Researcher: The target is the transposase helix-turn-helix domain-containing protein from Cyanophyceae.

Target sequence: MTSPLERIESHPQEAKRLIGIRYEDFISLVMLAEQRHIEKQAEIEKNKIRLIAPGGGRSAEMTVKQGICLCLVYLRQKPTFEILGLLFSVSRNKANKTFNYWVEILP

Starting minibinder: MDPALMNVEQYRDFLERLHRESDEADKRANTEQGKLNLGASYFLFKAYEHKFAMRFPGEEVRY

Predicted starting complex, target first:
Amino acid sequence: MTSPLERIESHPQEAKRLIGIRYEDFISLVMLAEQRHIEKQAEIEKNKIRLIAPGGGRSAEMTVKQGICLCLVYLRQKPTFEILGLLFSVSRNKANKTFNYWVEILP
Amino acid sequence: MDPALMNVEQYRDFLERLHRESDEADKRANTEQGKLNLGASYFLFKAYEHKFAMRFPGEEVRY
């Protein structure tokens, strides 16, 4: 199954229709989001919040690019989180948590 | 003003401003300065639009 991210990377001209912004603007947003993610993770470490299992679940984590794409699909297409999870090959709960994460830290 | 403290009319005014800013950035995409913030402006607007719908269910925006 082709994910929405794979689709817009192979057909960048479709990005504005599918995710609401042009592909080049999406890439610029991802760069900003990467910086905000680093800042958020540094804040967590400063407050001495520790990960329970080093490396556990690392292969199941979405990249920043995948997460931002997920958010934009949700905001543009308004699918259920179950459908959103299917599109990005994650659980409904993971899709929901990913969206809430970015809506809180990116604005 | 913190959007969390806004009543529904203040929030509508705020959303109208964010909508205009996102729209203006899109129109200026052909200039060098406009390209830096298009994605961020759009995401900011859409994220707060979503939060409005969650906080004020059944209320409409003015655009």

Modeller: All structures and binding outcomes here are computed, not measured.

Researcher: The first round is K46Q, at a binder lysine resting against target Leu75. What is the predicted net effect on binding?

Modeller: A net loss is predicted, so the starting design remains the running best. The variant cannot be placed reliably on the target, leaving the cause unclear.

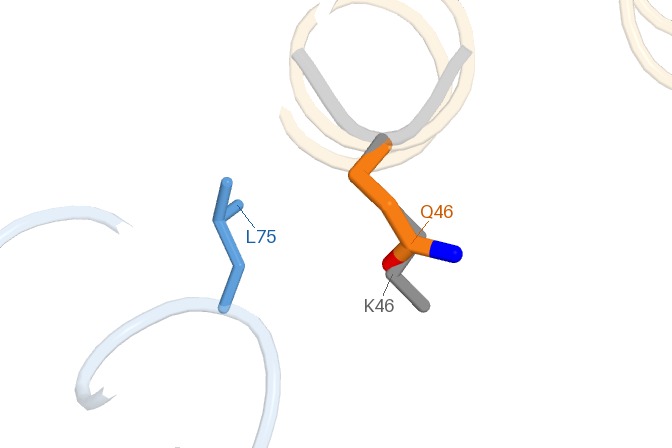
K46Q beside target Leu75, with the old side chain gray, the new one orange and target residues blue. Only one of the repeated predictions is pictured each time, with dashes for its possible hydrogen bonds; the discussion ignores those that don't recur across predictions.

Researcher: Binder Asp26 forms a salt bridge with target Lys16, and binder Ala47 touches target Val103. Is D26Q with A47L bad news?

Modeller: Neither good nor bad for predicted binding, so neither is kept. The bridge disappears, while Leu47 still meets Val103. Binder His50 gains target Leu75, but binder Phe43 loses some packing, so gains and losses may cancel.

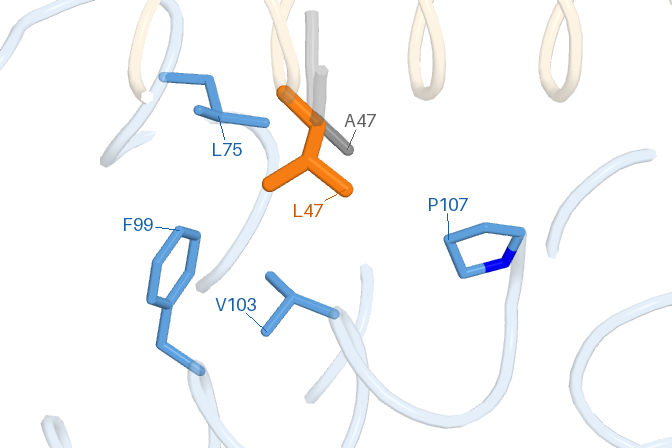
A47L with target Leu75, Phe99, Val103 and Pro107.

Researcher: Binder Gly39 grazes target Ile21, Asp25 and Leu29, and binder Ala40 grazes target Leu29 and Leu32. Do G39V and A40L together weaken predicted binding?

Modeller: Yes, it is predicted to be far weaker, with no dependable bound arrangement. Larger side chains probably crowd this close approach, though either could be responsible.

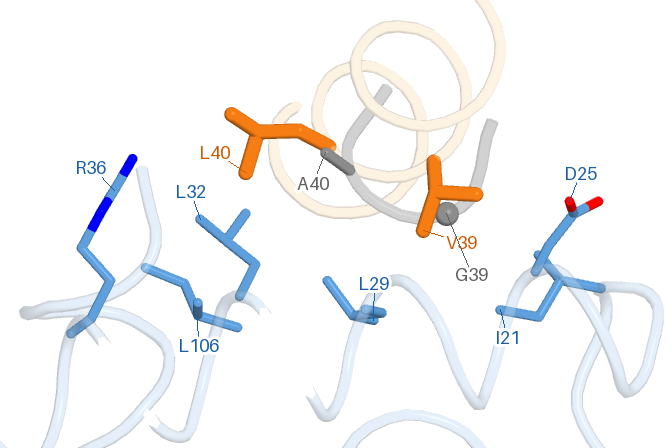
G39V and A40L near target Ile21, Asp25, Leu29 and Leu32.

Researcher: What is the net effect of D26E with L44K? Binder Asp26 pairs with target Lys16, and binder Leu44 lies against target Pro107.

Modeller: A net gain in predicted binding, making this the running best. Glu26 keeps the salt bridge and Lys44 still meets Pro107. Lysine may suit a partly exposed edge, but the contacts do not single out either change.

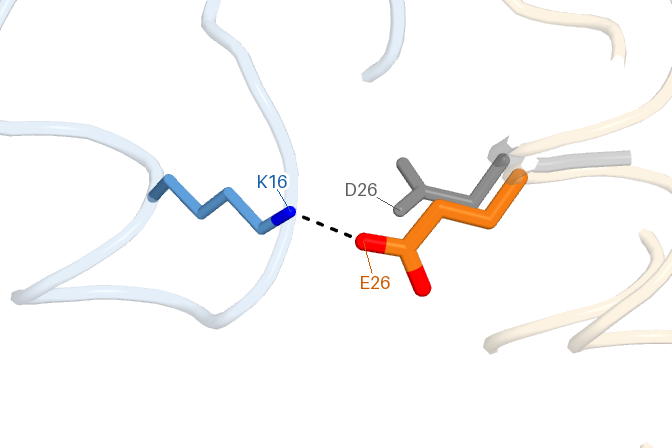
D26E beside target Lys16.

Researcher: Binder Phe43 sits among target Leu29, Cys71, Leu75, Trp102, Val103, Leu106 and Pro107. Is F43L bad news?

Modeller: Yes, very bad news for predicted binding, and no convincing complex emerges. Leucine is hydrophobic too, but probably cannot fill this pocket as the aromatic ring does.

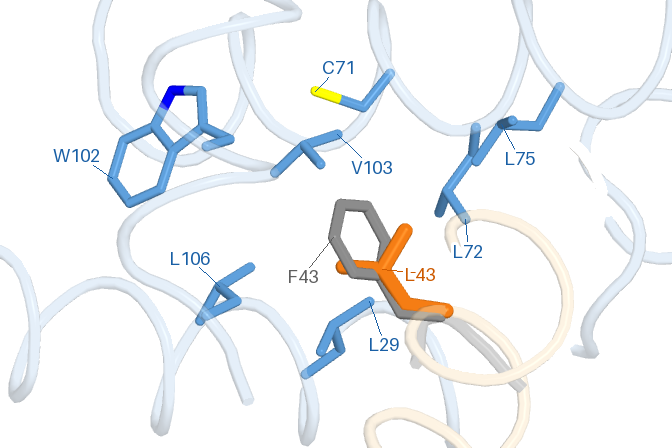
F43L among target Leu29, Cys71, Leu75, Trp102 and Leu106.

Researcher: Does that same pocket change, F43L, weaken the running best when paired with A47L, at the alanine touching target Val103?

Modeller: Yes, predicted binding is weaker. Within the pocket, Leu43 holds only target Leu29 and Leu106, while Leu47 reaches target Val103 and Pro107. Binder Lys51 loses its hold on Val103. The drop is smaller than with F43L alone, so Leu47 may replace some missing bulk.

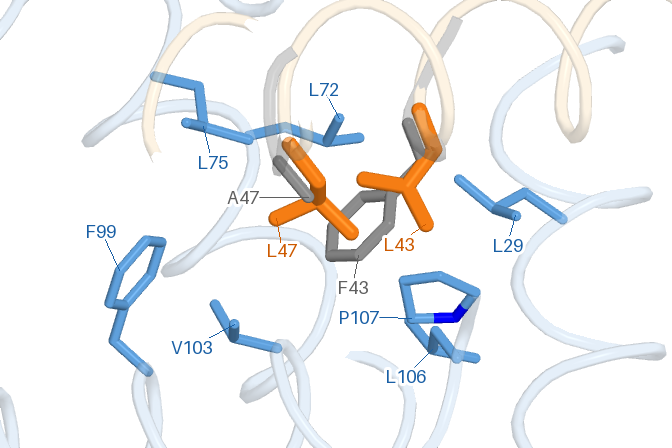
F43L and A47L with target Leu29, Val103, Leu106 and Pro107.

Researcher: Binder Lys46 touches target Leu75, near target Lys78. Binder Lys51 hydrogen-bonds to the backbone of target Val103 and pairs with target Glu104. What is the net effect of K46S with K51F?

Modeller: A net loss in modelled binding. Ser46 still touches Leu75, and Phe51 lies against target Phe99 and Val103. Giving up the hydrogen bond and salt bridge may be costly, though K46S could also contribute.

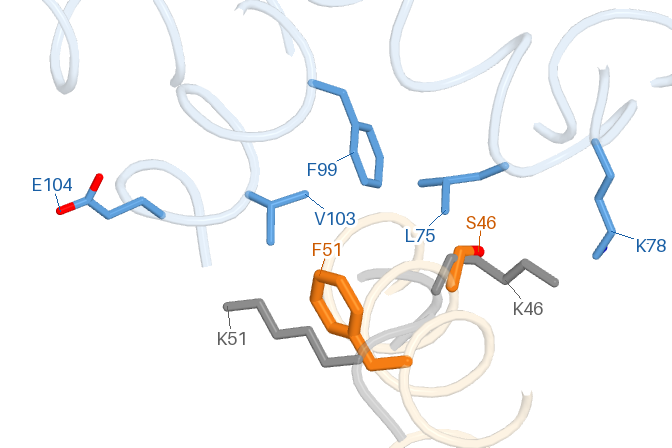
K46S and K51F with target Leu75, Lys78, Phe99, Val103 and Glu104.

Researcher: Is F43R with K51M bad news? These replace the binder's pocket ring and its partner for target Glu104.

Modeller: Yes, predicted binding falls sharply, and the binder's placement becomes uncertain. Burying arginine's charge among hydrophobic residues is a likely penalty, and methionine cannot form the salt bridge, but their effects are not separated.

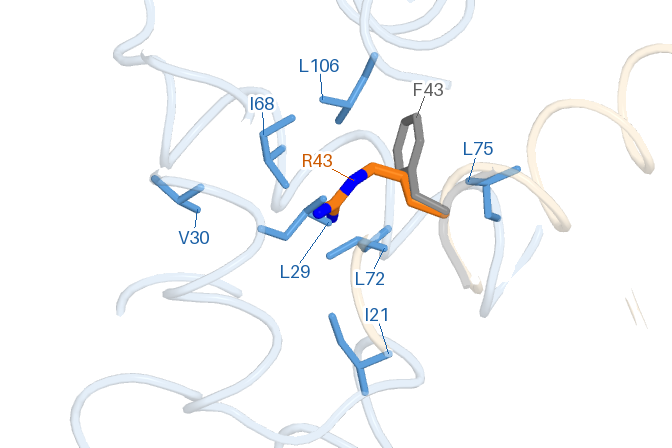
F43R laid onto the earlier design's pose, near target Ile21, Leu29, Leu72, Leu75 and Leu106.

Researcher: Binder Gly39 skims target Ile21, Asp25 and Leu29, while binder Lys44 contacts target Pro107. Does G39F with K44F make a weaker binder?

Modeller: Yes, a far weaker one in the prediction, without a trustworthy bound structure. Both variants that enlarge Gly39 fare badly, suggesting little room there, although each carries a second change.

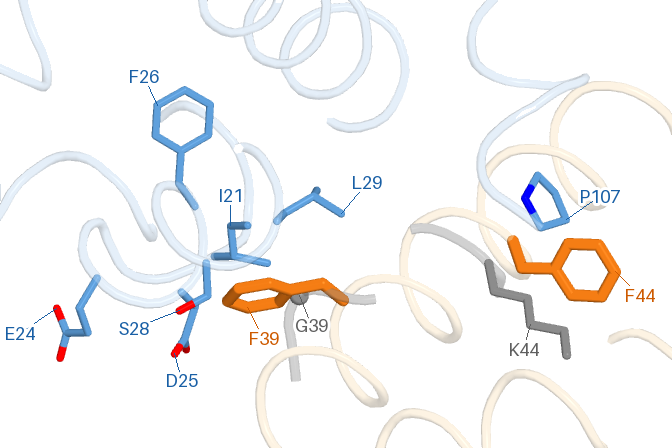
G39F and K44F with target Ile21, Asp25, Leu29 and Pro107.

Researcher: Binder Ala29, in a loop, hydrogen-bonds through its backbone to target Arg22. What is the net effect of A29Q?

Modeller: Essentially none is predicted, so alanine stays. Gln29 leans against Arg22 instead, perhaps trading one modest contact for another.

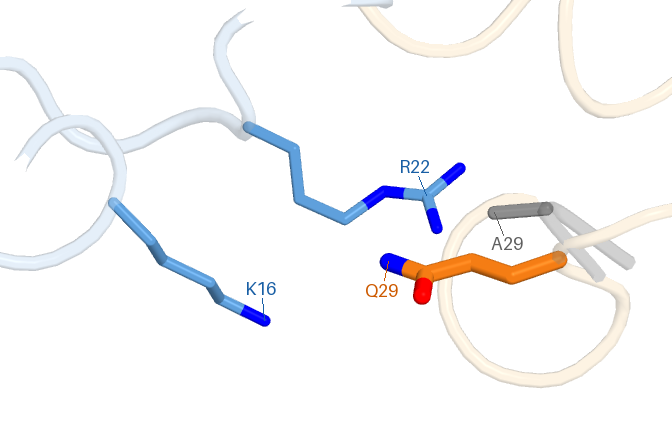
A29Q with target Lys16 and Arg22.

Researcher: Ser22, in the binder's first helix, has no lasting target contact. Is S22A bad news?

Modeller: Neither good nor bad in the prediction, and it is not adopted. Alanine makes no lasting contact either, so the hydroxyl seems dispensable.

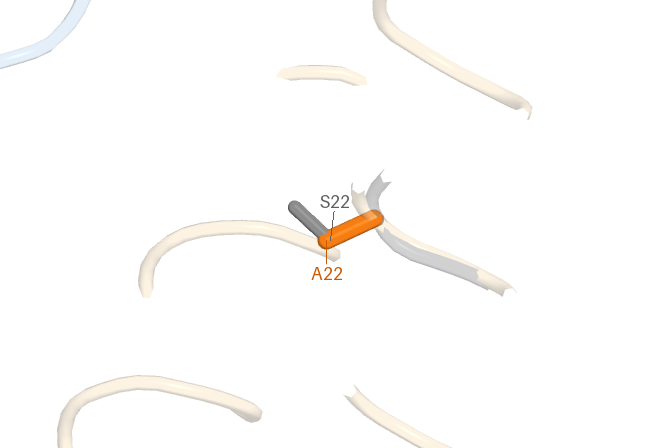
S22A, with no target residue close enough to draw.

Researcher: Glu32, in the binder's second helix, also lacks a consistent target partner. Does E32P weaken predicted binding?

Modeller: No, binding is predicted to be stronger, and E32P joins the running best. Pro32 gains no partner, so contacts do not explain this. Proline near the start of a helix may help fix its shape.

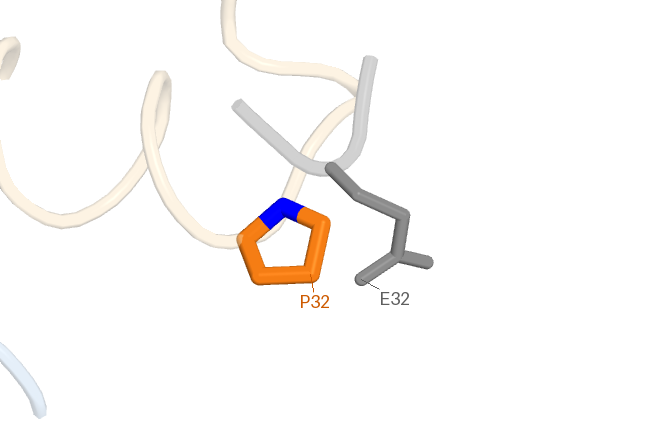
E32P, with no target residue within drawing range.

Researcher: What is the net effect of K46M, replacing the binder lysine that touches target Leu75 near the like charge of target Lys78?

Modeller: A large net loss in predicted binding. Met46 only brushes target Ile21, Leu72 and Leu75, and contacts elsewhere with target Lys16, Gly20 and Asp25 are lost. The binder may sit differently, despite shedding an apparent repulsion.

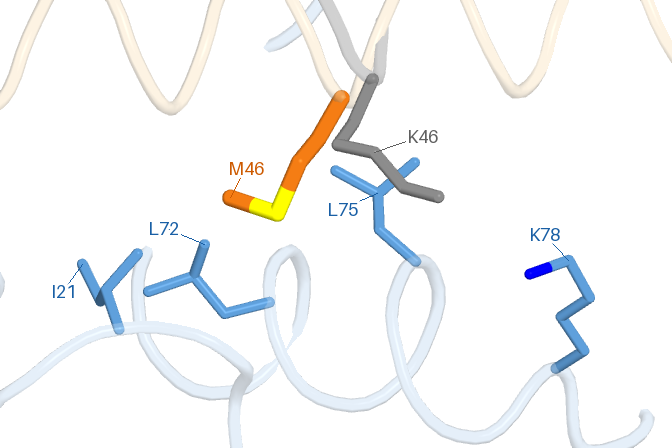
K46M with target Ile21, Leu72, Leu75 and Lys78.

Researcher: Binder Glu26 pairs with target Lys16, and binder Leu36 just reaches target Ser28. Is E26F with L36F bad news?

Modeller: No, predicted binding is about level, and the running best stands. Neither phenylalanine settles against the target, which suggests the Lys16 salt bridge is not essential.

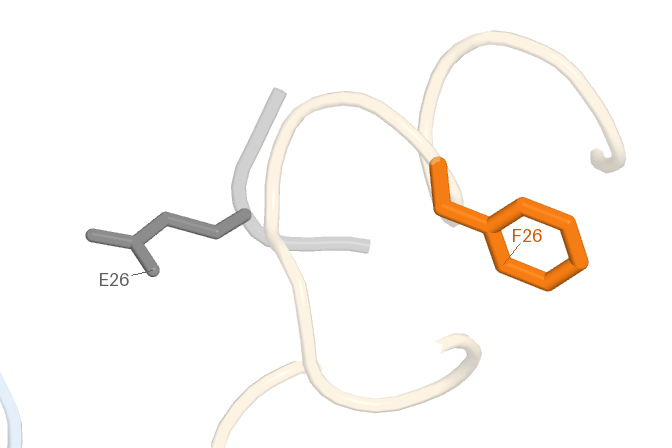
E26F, with the old binder laid onto the new pose and no target residue near enough to draw.

Researcher: Does K46I, at the binder lysine beside target Leu75 and Lys78, make a weaker binder?

Modeller: Yes, predicted binding is much weaker. Ile46 touches Leu75, but binder Phe43 loses that contact and binder Lys51 loses its hydrogen bond to target Val103. Both polar and hydrophobic replacements fare poorly, so lysine's combination of length and charge may matter, though the contacts do not show why.

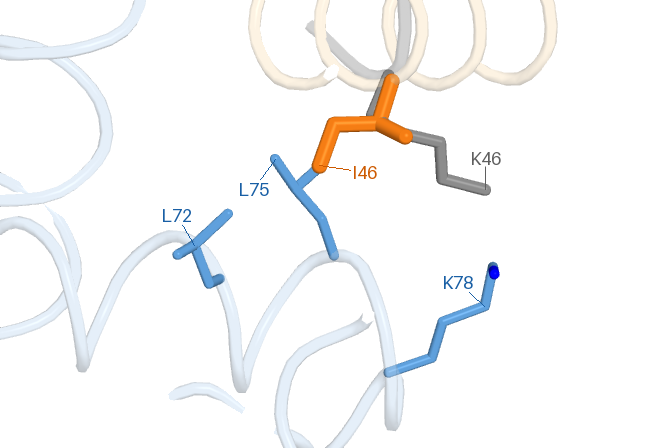
K46I with target Leu72, Leu75 and Lys78.

Researcher: Binder Leu38 rests on target Asp25, while binder Arg62, in a loop, has no regular target contact. What is the net effect of L38H with R62D?

Modeller: A large net gain in predicted binding, and both enter the running best. His38 touches target Ile21 and hydrogen-bonds to Asp25. Binder Lys35 and Leu36 gain contacts with target Asp25 and Leu32, respectively. Histidine plausibly suits the carboxylate better than leucine, but Asp62, though still without a partner, could contribute through overall charge.

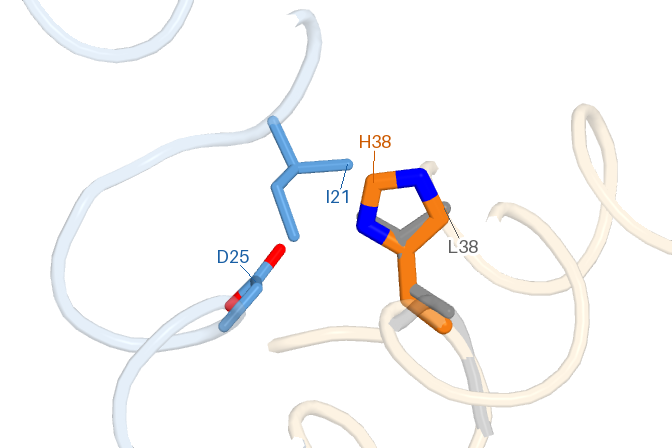
L38H with target Ile21 and Asp25.

Researcher: Binder Lys35 lies along target Glu24 and Asp25. Is K35N bad news?

Modeller: Neither good nor bad for computed binding, so lysine stays. Asn35 touches the same pair, suggesting that positive charge is optional here.

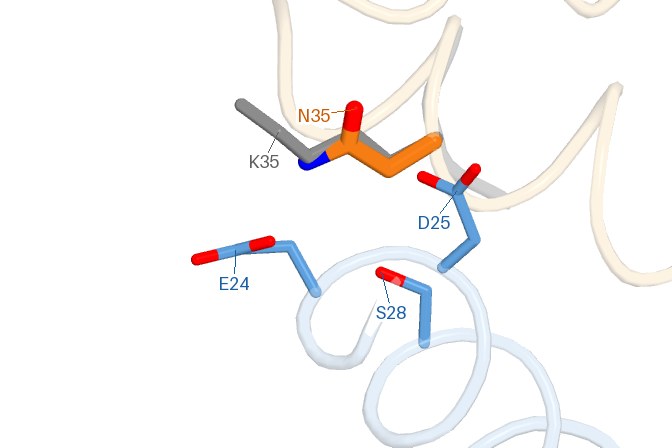
K35N with target Glu24, Asp25 and Ser28.

Researcher: Met54, in the binder's second helix, makes no persistent target contact. Does M54Q weaken predicted binding?

Modeller: No, predicted binding is about unchanged, and methionine stays. Gln54 also remains outside the interface. Binder Lys35 gains a salt bridge to target Glu24, with no evident benefit.

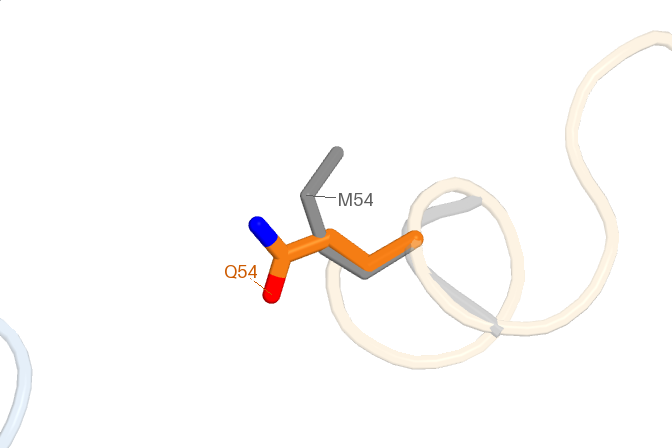
M54Q, with no target residue close enough to show.

Researcher: Binder Tyr42 nestles against target Gly20, Ile21 and Leu72. What is the net effect of Y42R?

Modeller: A large net loss is predicted, with no well-defined complex. A flexible, charged arginine probably cannot replace a flat ring on this largely nonpolar patch.

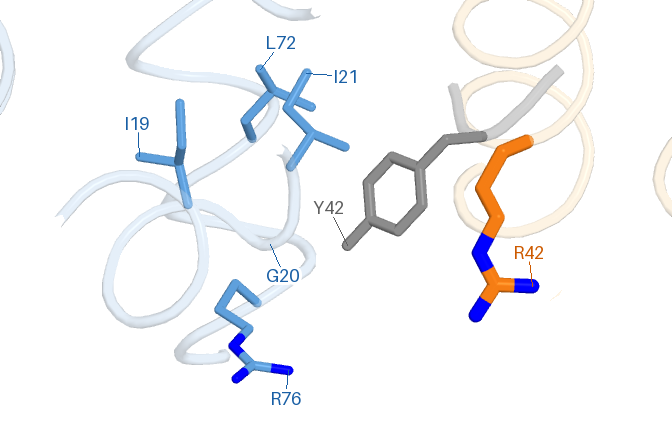
Y42R with target Gly20, Ile21, Leu72 and Arg76.

Researcher: Which design is best overall?

Modeller: The one carrying D26E, E32P, L38H, L44K and R62D. Its interface is confidently modelled, and its predicted binding is far better than the starting design's.

Its sequence is: MDPALMNVEQYRDFLERLHRESDEAEKRANTPQGKLNHGASYFKFKAYEHKFAMRFPGEEVDY

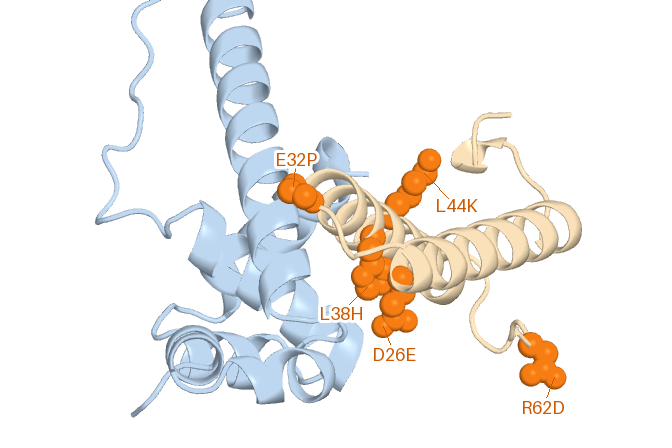
The final complex, with the target pale blue, the binder pale orange and side chains that differ from the start as orange spheres.

Researcher: What does this target want from a binder?

Modeller: The predictions favor an interface carried by the binder's second helix, with aromatic Phe43 in the hydrophobic pocket and Tyr42 against target Gly20, Ile21 and Leu72. They favor lysine at binder position 46, despite the nearby positive charge.

With less certainty, because the changes come in pairs, they favor binder His38 hydrogen-bonding to target Asp25, binder Lys51 reaching target Val103 and Glu104, and small residues at binder positions 39 and 40. Binder Glu26 and Lys44 are favored together, as is Pro32 outside the interface.

On the binder, they argue against shrinking Phe43, putting charge at 42 or 43, adding bulk at 39, or replacing Lys46 merely because it looks repulsive.